# Sixteen mutants of a helical minibinder against L1c

The target is L1c from Saccharomycetales, shown here as a sequence that may be only one domain of the protein.

Target sequence: MKKQKIVRSLTVDVTSPTENGVFDPASYSKYLIDHIKVDGAVGNLGKAIEVTEDGSIVTVVATAKFSGKYLKYLTKKYLKKNQLRDWIRFISIRQNQYKLVFYQVTPEEADEDEDEE

Starting binder: DEDEEARRIIERIMKIVRRLYLRFMRRYLRNKDMDEETRRIMRRLLRRIRRIAIELEEYLKRTKASEEIKKQMRIIIRLINNLIEEMEEILNQ

The predicted pose of the binder on its target:
Amino acid sequence: MKKQKIVRSLTVDVTSPTENGVFDPASYSKYLIDHIKVDGAVGNLGKAIEVTEDGSIVTVVATAKFSGKYLKYLTKKYLKKNQLRDWIRFISIRQNQYKLVFYQVTPEEADEDEDEE
Amino acid sequence: DEDEEARRIIERIMKIVRRLYLRFMRRYLRNKDMDEETRRIMRRLLRRIRRIAIELEEYLKRTKASEEIKKQMRIIIRLINNLIEEMEEILNQ
């Protein structure tokens, strides 16, 4: 197996919100394409960053510097823009593999909210 | 501007729905025996969310906001309806 120069592949599994009808992978992919900065400029992806979606898996392939932290930041911005930030979390499954999941209320979380009321 | 008005309405609705849904779930998780008083409170919270869904659907029919905003509203309505289904299932047990 041959490997080229440093290439990072980061995936975001958006299956859950997509199957619930509240998330559009194509819209999310376009947002990433439009907002990723390369050399300080948006819309400057060239060959350094490629964003693809295959069904409900969105992949960012980067030969330029691109971190999971930056992907999380952009994803949170997208969710906020679409009024979903309080309903959907971006979580790490393992290195370079992420997932969007719905918030789940737990007994401890419910107790905290009641104390505020 | 029509789009800004719609965005503000969506934002406010999502905060209210979240608060009502969390109050519903809090009552359920703390009182899984679901005595009659708990069920009454939970039904009232569900009715409020149902009313919000109906009102948002009516607003969608009348608004002159862009198609981008209308698509967002349809997604929000679907999210609210999914919550209503979950809440109904809980109350039917």

Every structure and outcome here is computed by a structure prediction model, and none has been checked by experiment.

## R7H

What happens when R7, near the start of the binder's first helix, becomes histidine? Predicted binding is unchanged, so the starting design stays as the template, the best design so far against which each mutant is compared. R7 has no steady contact with the target. H7 gains a hydrogen bond to the target's Q83, but that one polar contact seems to add too little to matter here.

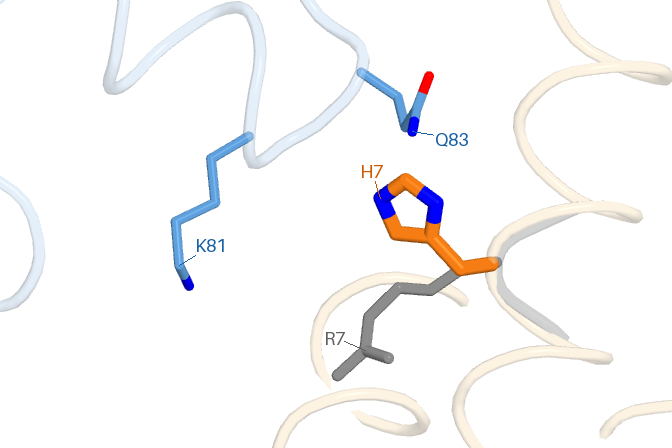
R7H with the target's K81 and Q83; the old side chain is gray, the new one orange and the target's residues blue. Only one of the repeated predictions is pictured each time, with dashes for its possible hydrogen bonds; the discussion ignores those that don't recur across predictions.

## K71L/L83S

Both substitutions sit on the binder's third helix, where K71 becomes leucine and L83 becomes serine. How does the double mutant fare? Predicted binding is reduced, and the template stays as it was. In the template, K71 forms a salt bridge with the target's D24, and L83 packs against the target's W87. The model places neither new side chain with confidence. Serine is small and polar, a likely poor match for a tryptophan, but the pair alone can't show which change does the harm.

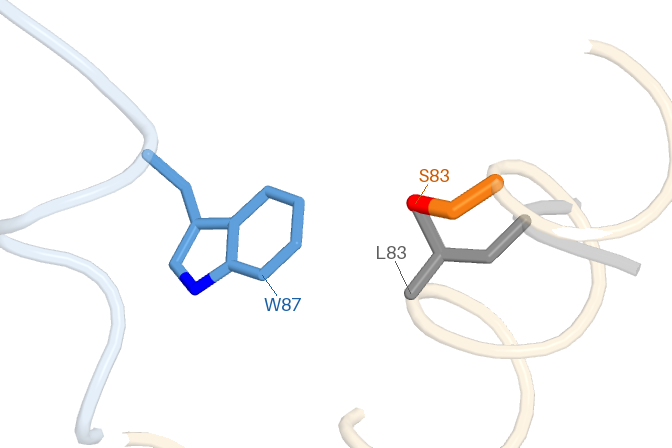
L83S, one of the two substitutions, beside the target's W87.

## K71I

What if K71 alone changes, this time to isoleucine? Predicted binding is unchanged, and the template is kept. The salt bridge with D24 disappears, and I71 finds no steady contact to replace it. The charge pair therefore seems to contribute little by itself. That makes L83S the likelier source of the previous mutant's loss, although leucine and isoleucine are not the same test at position 71.

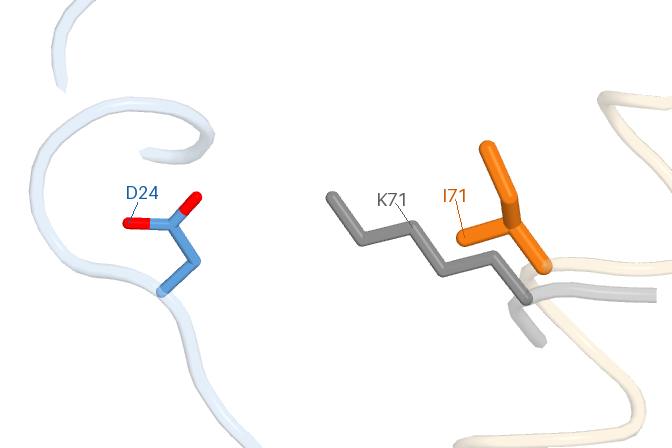
K71I beside the target's D24.

## N82V

N82 lies toward the end of the third helix. Does valine suit the position? This substitution is expected to help, and V82 is carried forward into a new template. N82 makes a hydrogen bond to the backbone of the target's N20, whereas V82 packs against N20 instead. A nonpolar side chain appears to suit this spot better than a polar one, even at the price of a hydrogen bond.

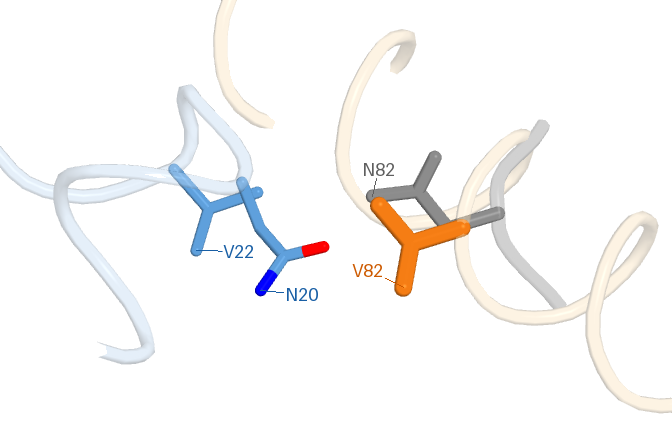
N82V with the target's N20 and V22.

## V82T

Threonine is close to valine in size but carries a hydroxyl group. Can it stand in at position 82? Predicted binding is sharply reduced, so V82 stays. The valine's packing against N20 is lost, and the model has no settled position for T82. With size nearly constant, the added polarity is the likely problem, which agrees with the gain seen when asparagine gave way to valine.

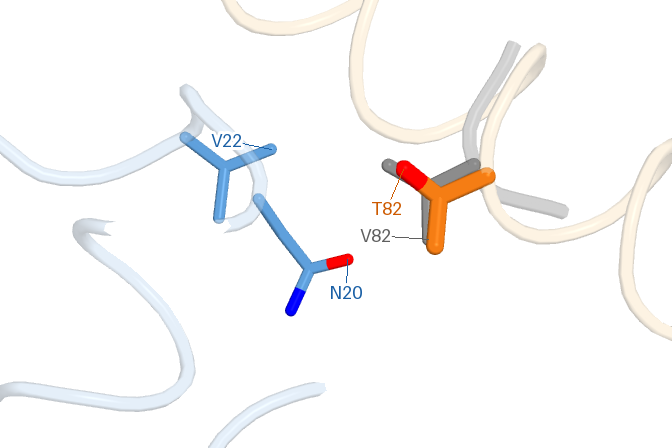
V82T with the target's N20 and V22.

## E11N/L79F

Here one substitution falls on each of two helices: E11 on the first becomes asparagine, and L79 on the third becomes phenylalanine. What do they do together? Computed binding goes down by a wide margin, and the template is unchanged. E11 makes only slight contact with the target's Q83, while L79 packs against V22 and W87. Neither replacement is placed confidently. L79 has more contact to lose, but this mutant can't divide the blame.

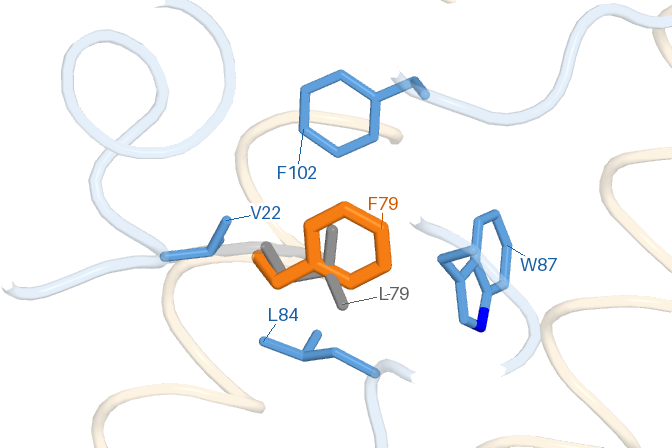
L79F, one of the two substitutions, among the target's V22, L84, W87 and F102.

## I75L

I75 sits one helical turn before L79. Does it matter if isoleucine is swapped for leucine, a side chain of the same size but a different shape? It does: predicted binding is reduced, and I75 remains in the template. Yet both side chains pack against the target's V22, so the contacts do not explain the loss.

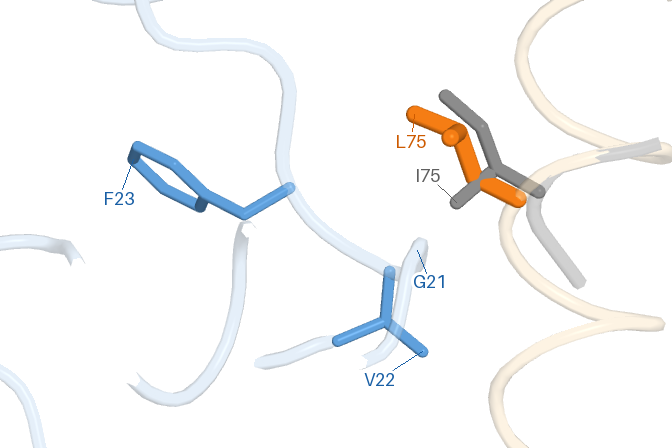
I75L with the target's G21, V22 and F23.

## L79I/L83E

Two leucines on the third helix change at once, L79 to isoleucine and L83 to glutamate. How well does the interface cope? This double mutant is expected to hurt badly, and the template keeps both leucines. L79 packs against V22 and W87, and L83 also packs against W87. Neither new side chain has a confident position. A negative charge is probably unwelcome where leucine meets tryptophan, but the share due to each substitution remains unknown.

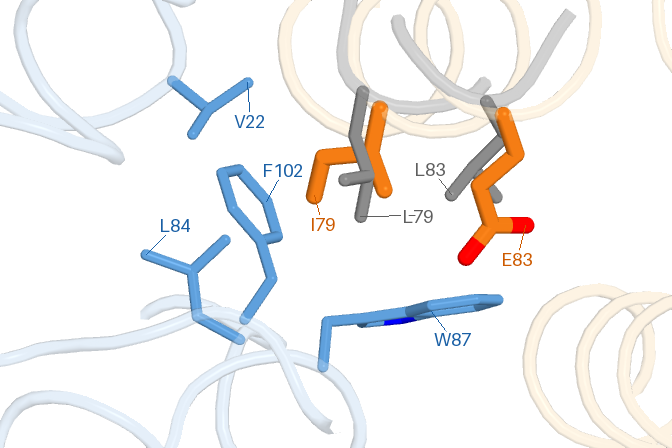
L79I/L83E with the target's V22, L84, W87 and F102.

## L79F

What does phenylalanine do at position 79 when nothing else changes? Predicted binding is again sharply reduced, and L79 stays. The leucine's packing on V22 and W87 gives way to a side chain the model can't place with confidence. Phenylalanine is nonpolar too, so its larger, flat ring is the likelier difficulty. This substitution is enough for a large loss on its own, though the earlier pairing with E11N still leaves open what E11N adds.

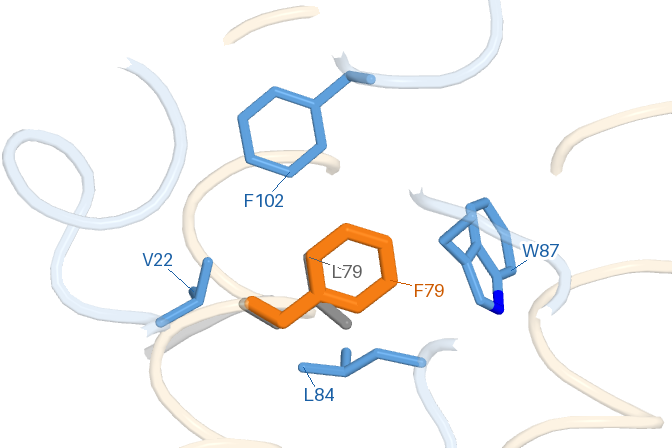
L79F, as a single substitution, with the target's V22, L84, W87 and F102.

## M14L

M14 is on the first helix, two turns after R7. Could leucine replace it? Computed binding goes up, and L14 joins V82 in the new template. M14 packs against the target's W87, while L14 packs against Q83. Other contacts appear as well: the backbone of E11 hydrogen-bonds to Q83, Q72 hydrogen-bonds to the backbone of N82, and I75 reaches L84. The gain may reflect this wider set of contacts more than the leucine's own.

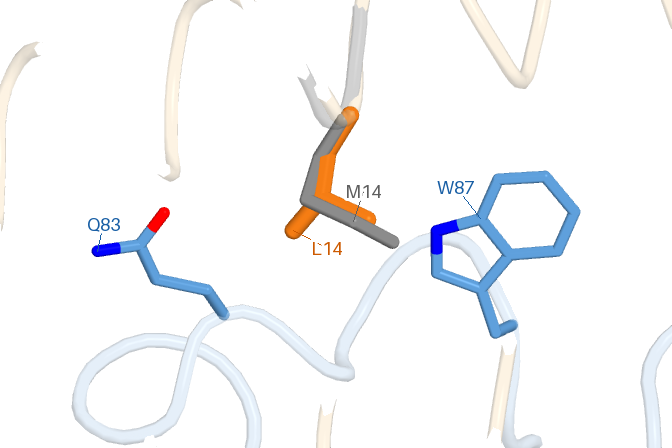
M14L with the target's Q83 and W87.

## Q72E

Q72, on the third helix, becomes glutamate, which is nearly the same size but negatively charged. Is the charge tolerated? Predicted binding is sharply reduced, and the template keeps Q72. The glutamine packs against the target's N82 and hydrogen-bonds to its backbone. E72 makes only slight contact with K81, N82 and Q83, and the E11 backbone hydrogen bond to Q83 is lost too. The neutral amide seems to matter here, even with the positive K81 nearby.

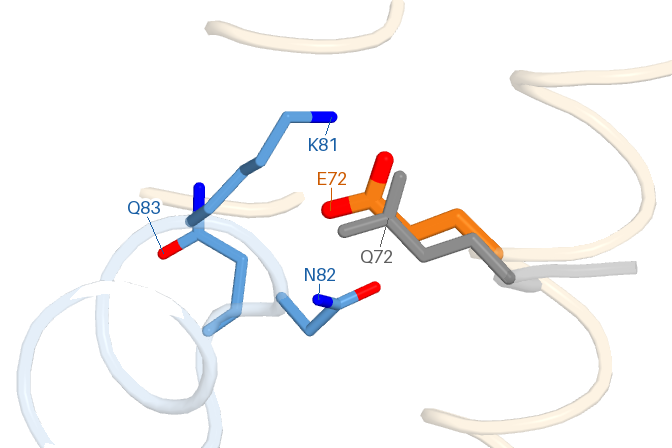
Q72E with the target's K81, N82 and Q83.

## I75W

If leucine falls short at position 75, what about the much larger tryptophan? It is expected to hurt, and by a large margin, so I75 remains. The isoleucine packs against V22 and L84, but the model finds no reliable position for W75. Sheer bulk is the probable reason, though it can't account for the earlier loss with leucine.

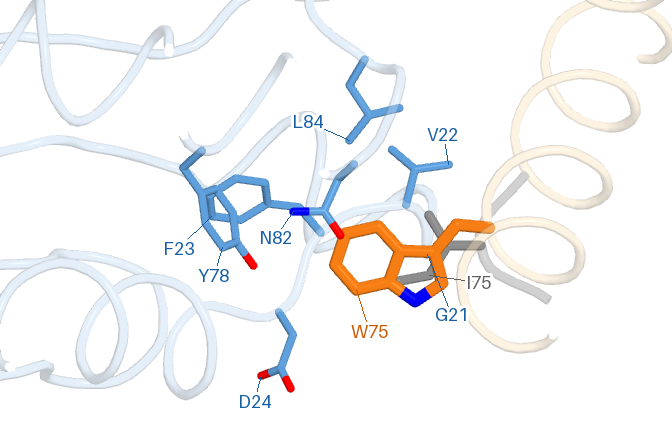
I75W among the target's G21, V22, F23, D24, Y78, N82 and L84.

## I76N

I76 is the next residue along the third helix. What does asparagine bring? Predicted binding is reduced, and the template does not change. I76 makes only slight contact with N82, Q83 and L84, whereas N76 forms a hydrogen bond to the backbone of N82. At the same time, the E11 backbone hydrogen bond to Q83 and the packing of I75 on L84 both vanish. One new polar contact apparently doesn't repay those losses.

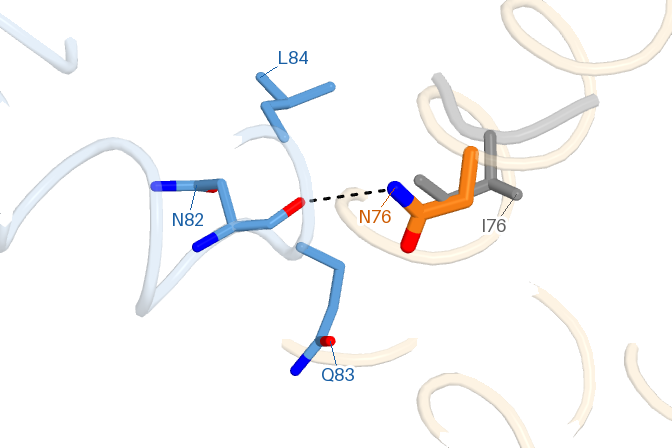
I76N with the target's N82, Q83 and L84.

## R7H/R78N

Histidine returns at position 7, now joined by asparagine in place of R78 on the third helix. What does the pair do? Predicted binding is improved, and both substitutions enter the template. H7 packs against Q83, which R7 only grazes. R78 packs against the target's G21; N78 does the same and adds a hydrogen bond to G21's backbone. The E11 backbone hydrogen bond to Q83 is lost. R7H alone made no difference in the starting design, which hints that R78N matters, but the two are never separated in this template.

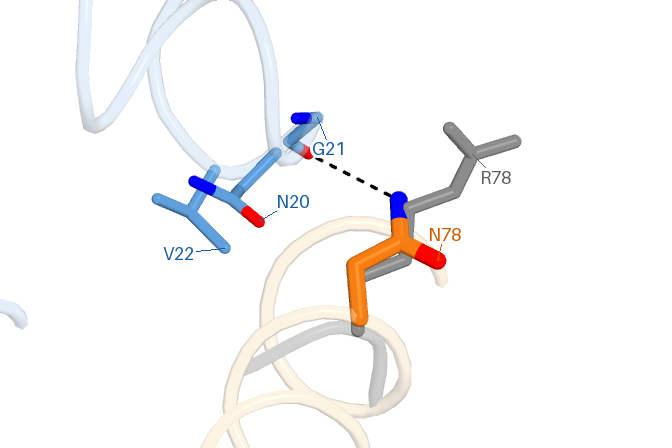
R78N, one of the two substitutions, with the target's N20, G21 and V22.

## I75Q

Can a polar side chain work at position 75? Yes, according to the model: computed binding goes up, and Q75 becomes part of the template. Q75 keeps the packing on V22 but gives up L84, while L79 gains packing on V22. A polar side chain of moderate size seems to suit this position better than the nonpolar ones tried, although the contacts only partly show why.

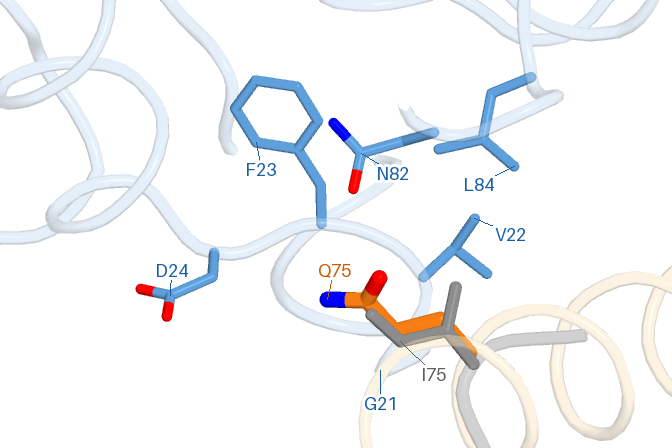
I75Q with the target's G21, V22, F23, D24, N82 and L84.

## I10V/E68Q

I10 on the first helix becomes valine, and E68 on the third becomes glutamine. Does this pair change anything? Predicted binding is unchanged, so the template keeps I10 and E68. Both I10 and the slightly smaller V10 pack against Q83. E68 forms a salt bridge with the target's K81, which Q68 only brushes. Losing that charge pair has no visible net cost, though one substitution could be masking the other.

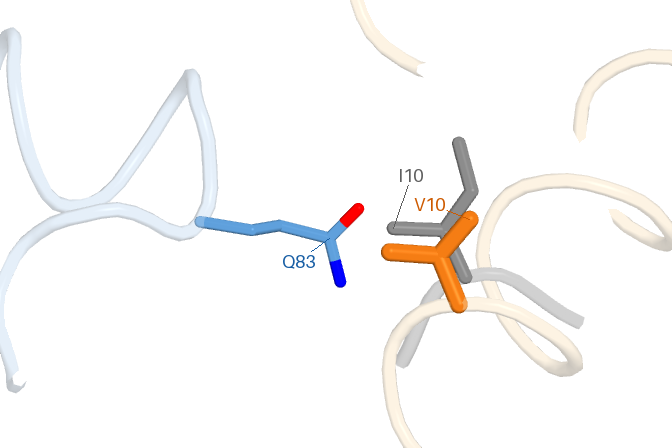
I10V, one of the two substitutions, beside the target's Q83.

## The best design

The best design carries R7H, M14L, I75Q, R78N and N82V, and its predicted binding is far better than that of the starting binder.

Final binder: DEDEEAHRIIERILKIVRRLYLRFMRRYLRNKDMDEETRRIMRRLLRRIRRIAIELEEYLKRTKASEEIKKQMRQIINLINVLIEEMEEILNQ

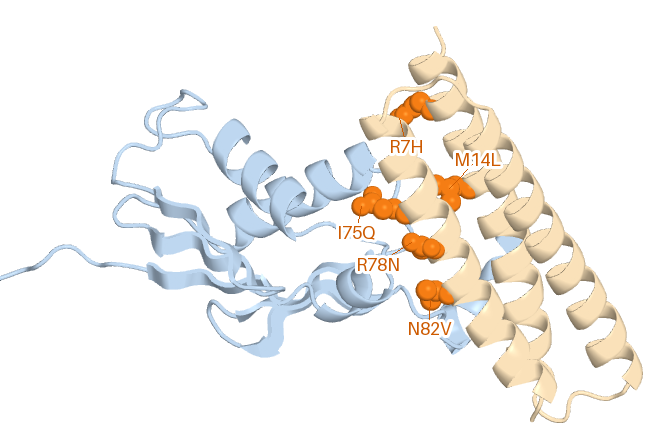
The whole final complex, with the target pale blue, the binder pale orange and the side chains that differ from the start as orange spheres.

## What this target wants from a binder

The predictions favor two binder helices with different jobs. On the first, L14 and I10 pack on the target's Q83, with H7 beside them. Further along, V17 and R18 meet W87, while L22, M25 and L29 cover V105. Those last five were never varied, so their importance is inferred from contacts alone.

The third helix gives the clearest lessons. Position 79 favors leucine, which packs on V22, W87 and F102, and phenylalanine there is expected to hurt badly. Position 82 favors valine over both asparagine and threonine. Leucine also looks right at position 83, against W87, but serine and glutamate were tried there only alongside other changes.

Polar side chains have their places too. Position 72 favors neutral glutamine, beside N82, over charged glutamate. Position 75 favors glutamine over isoleucine, leucine or tryptophan. Asparagine at 78 looks promising beside G21, though it arrived together with H7.

Salt bridges seem less decisive: losing the one from K71 to D24 changes little, and losing the one from E68 to K81 shows no net cost in a double mutant. The predictions advise against bulky aromatics at 75 and 79, a polar side chain at 82, and trading established packing for a single new hydrogen bond.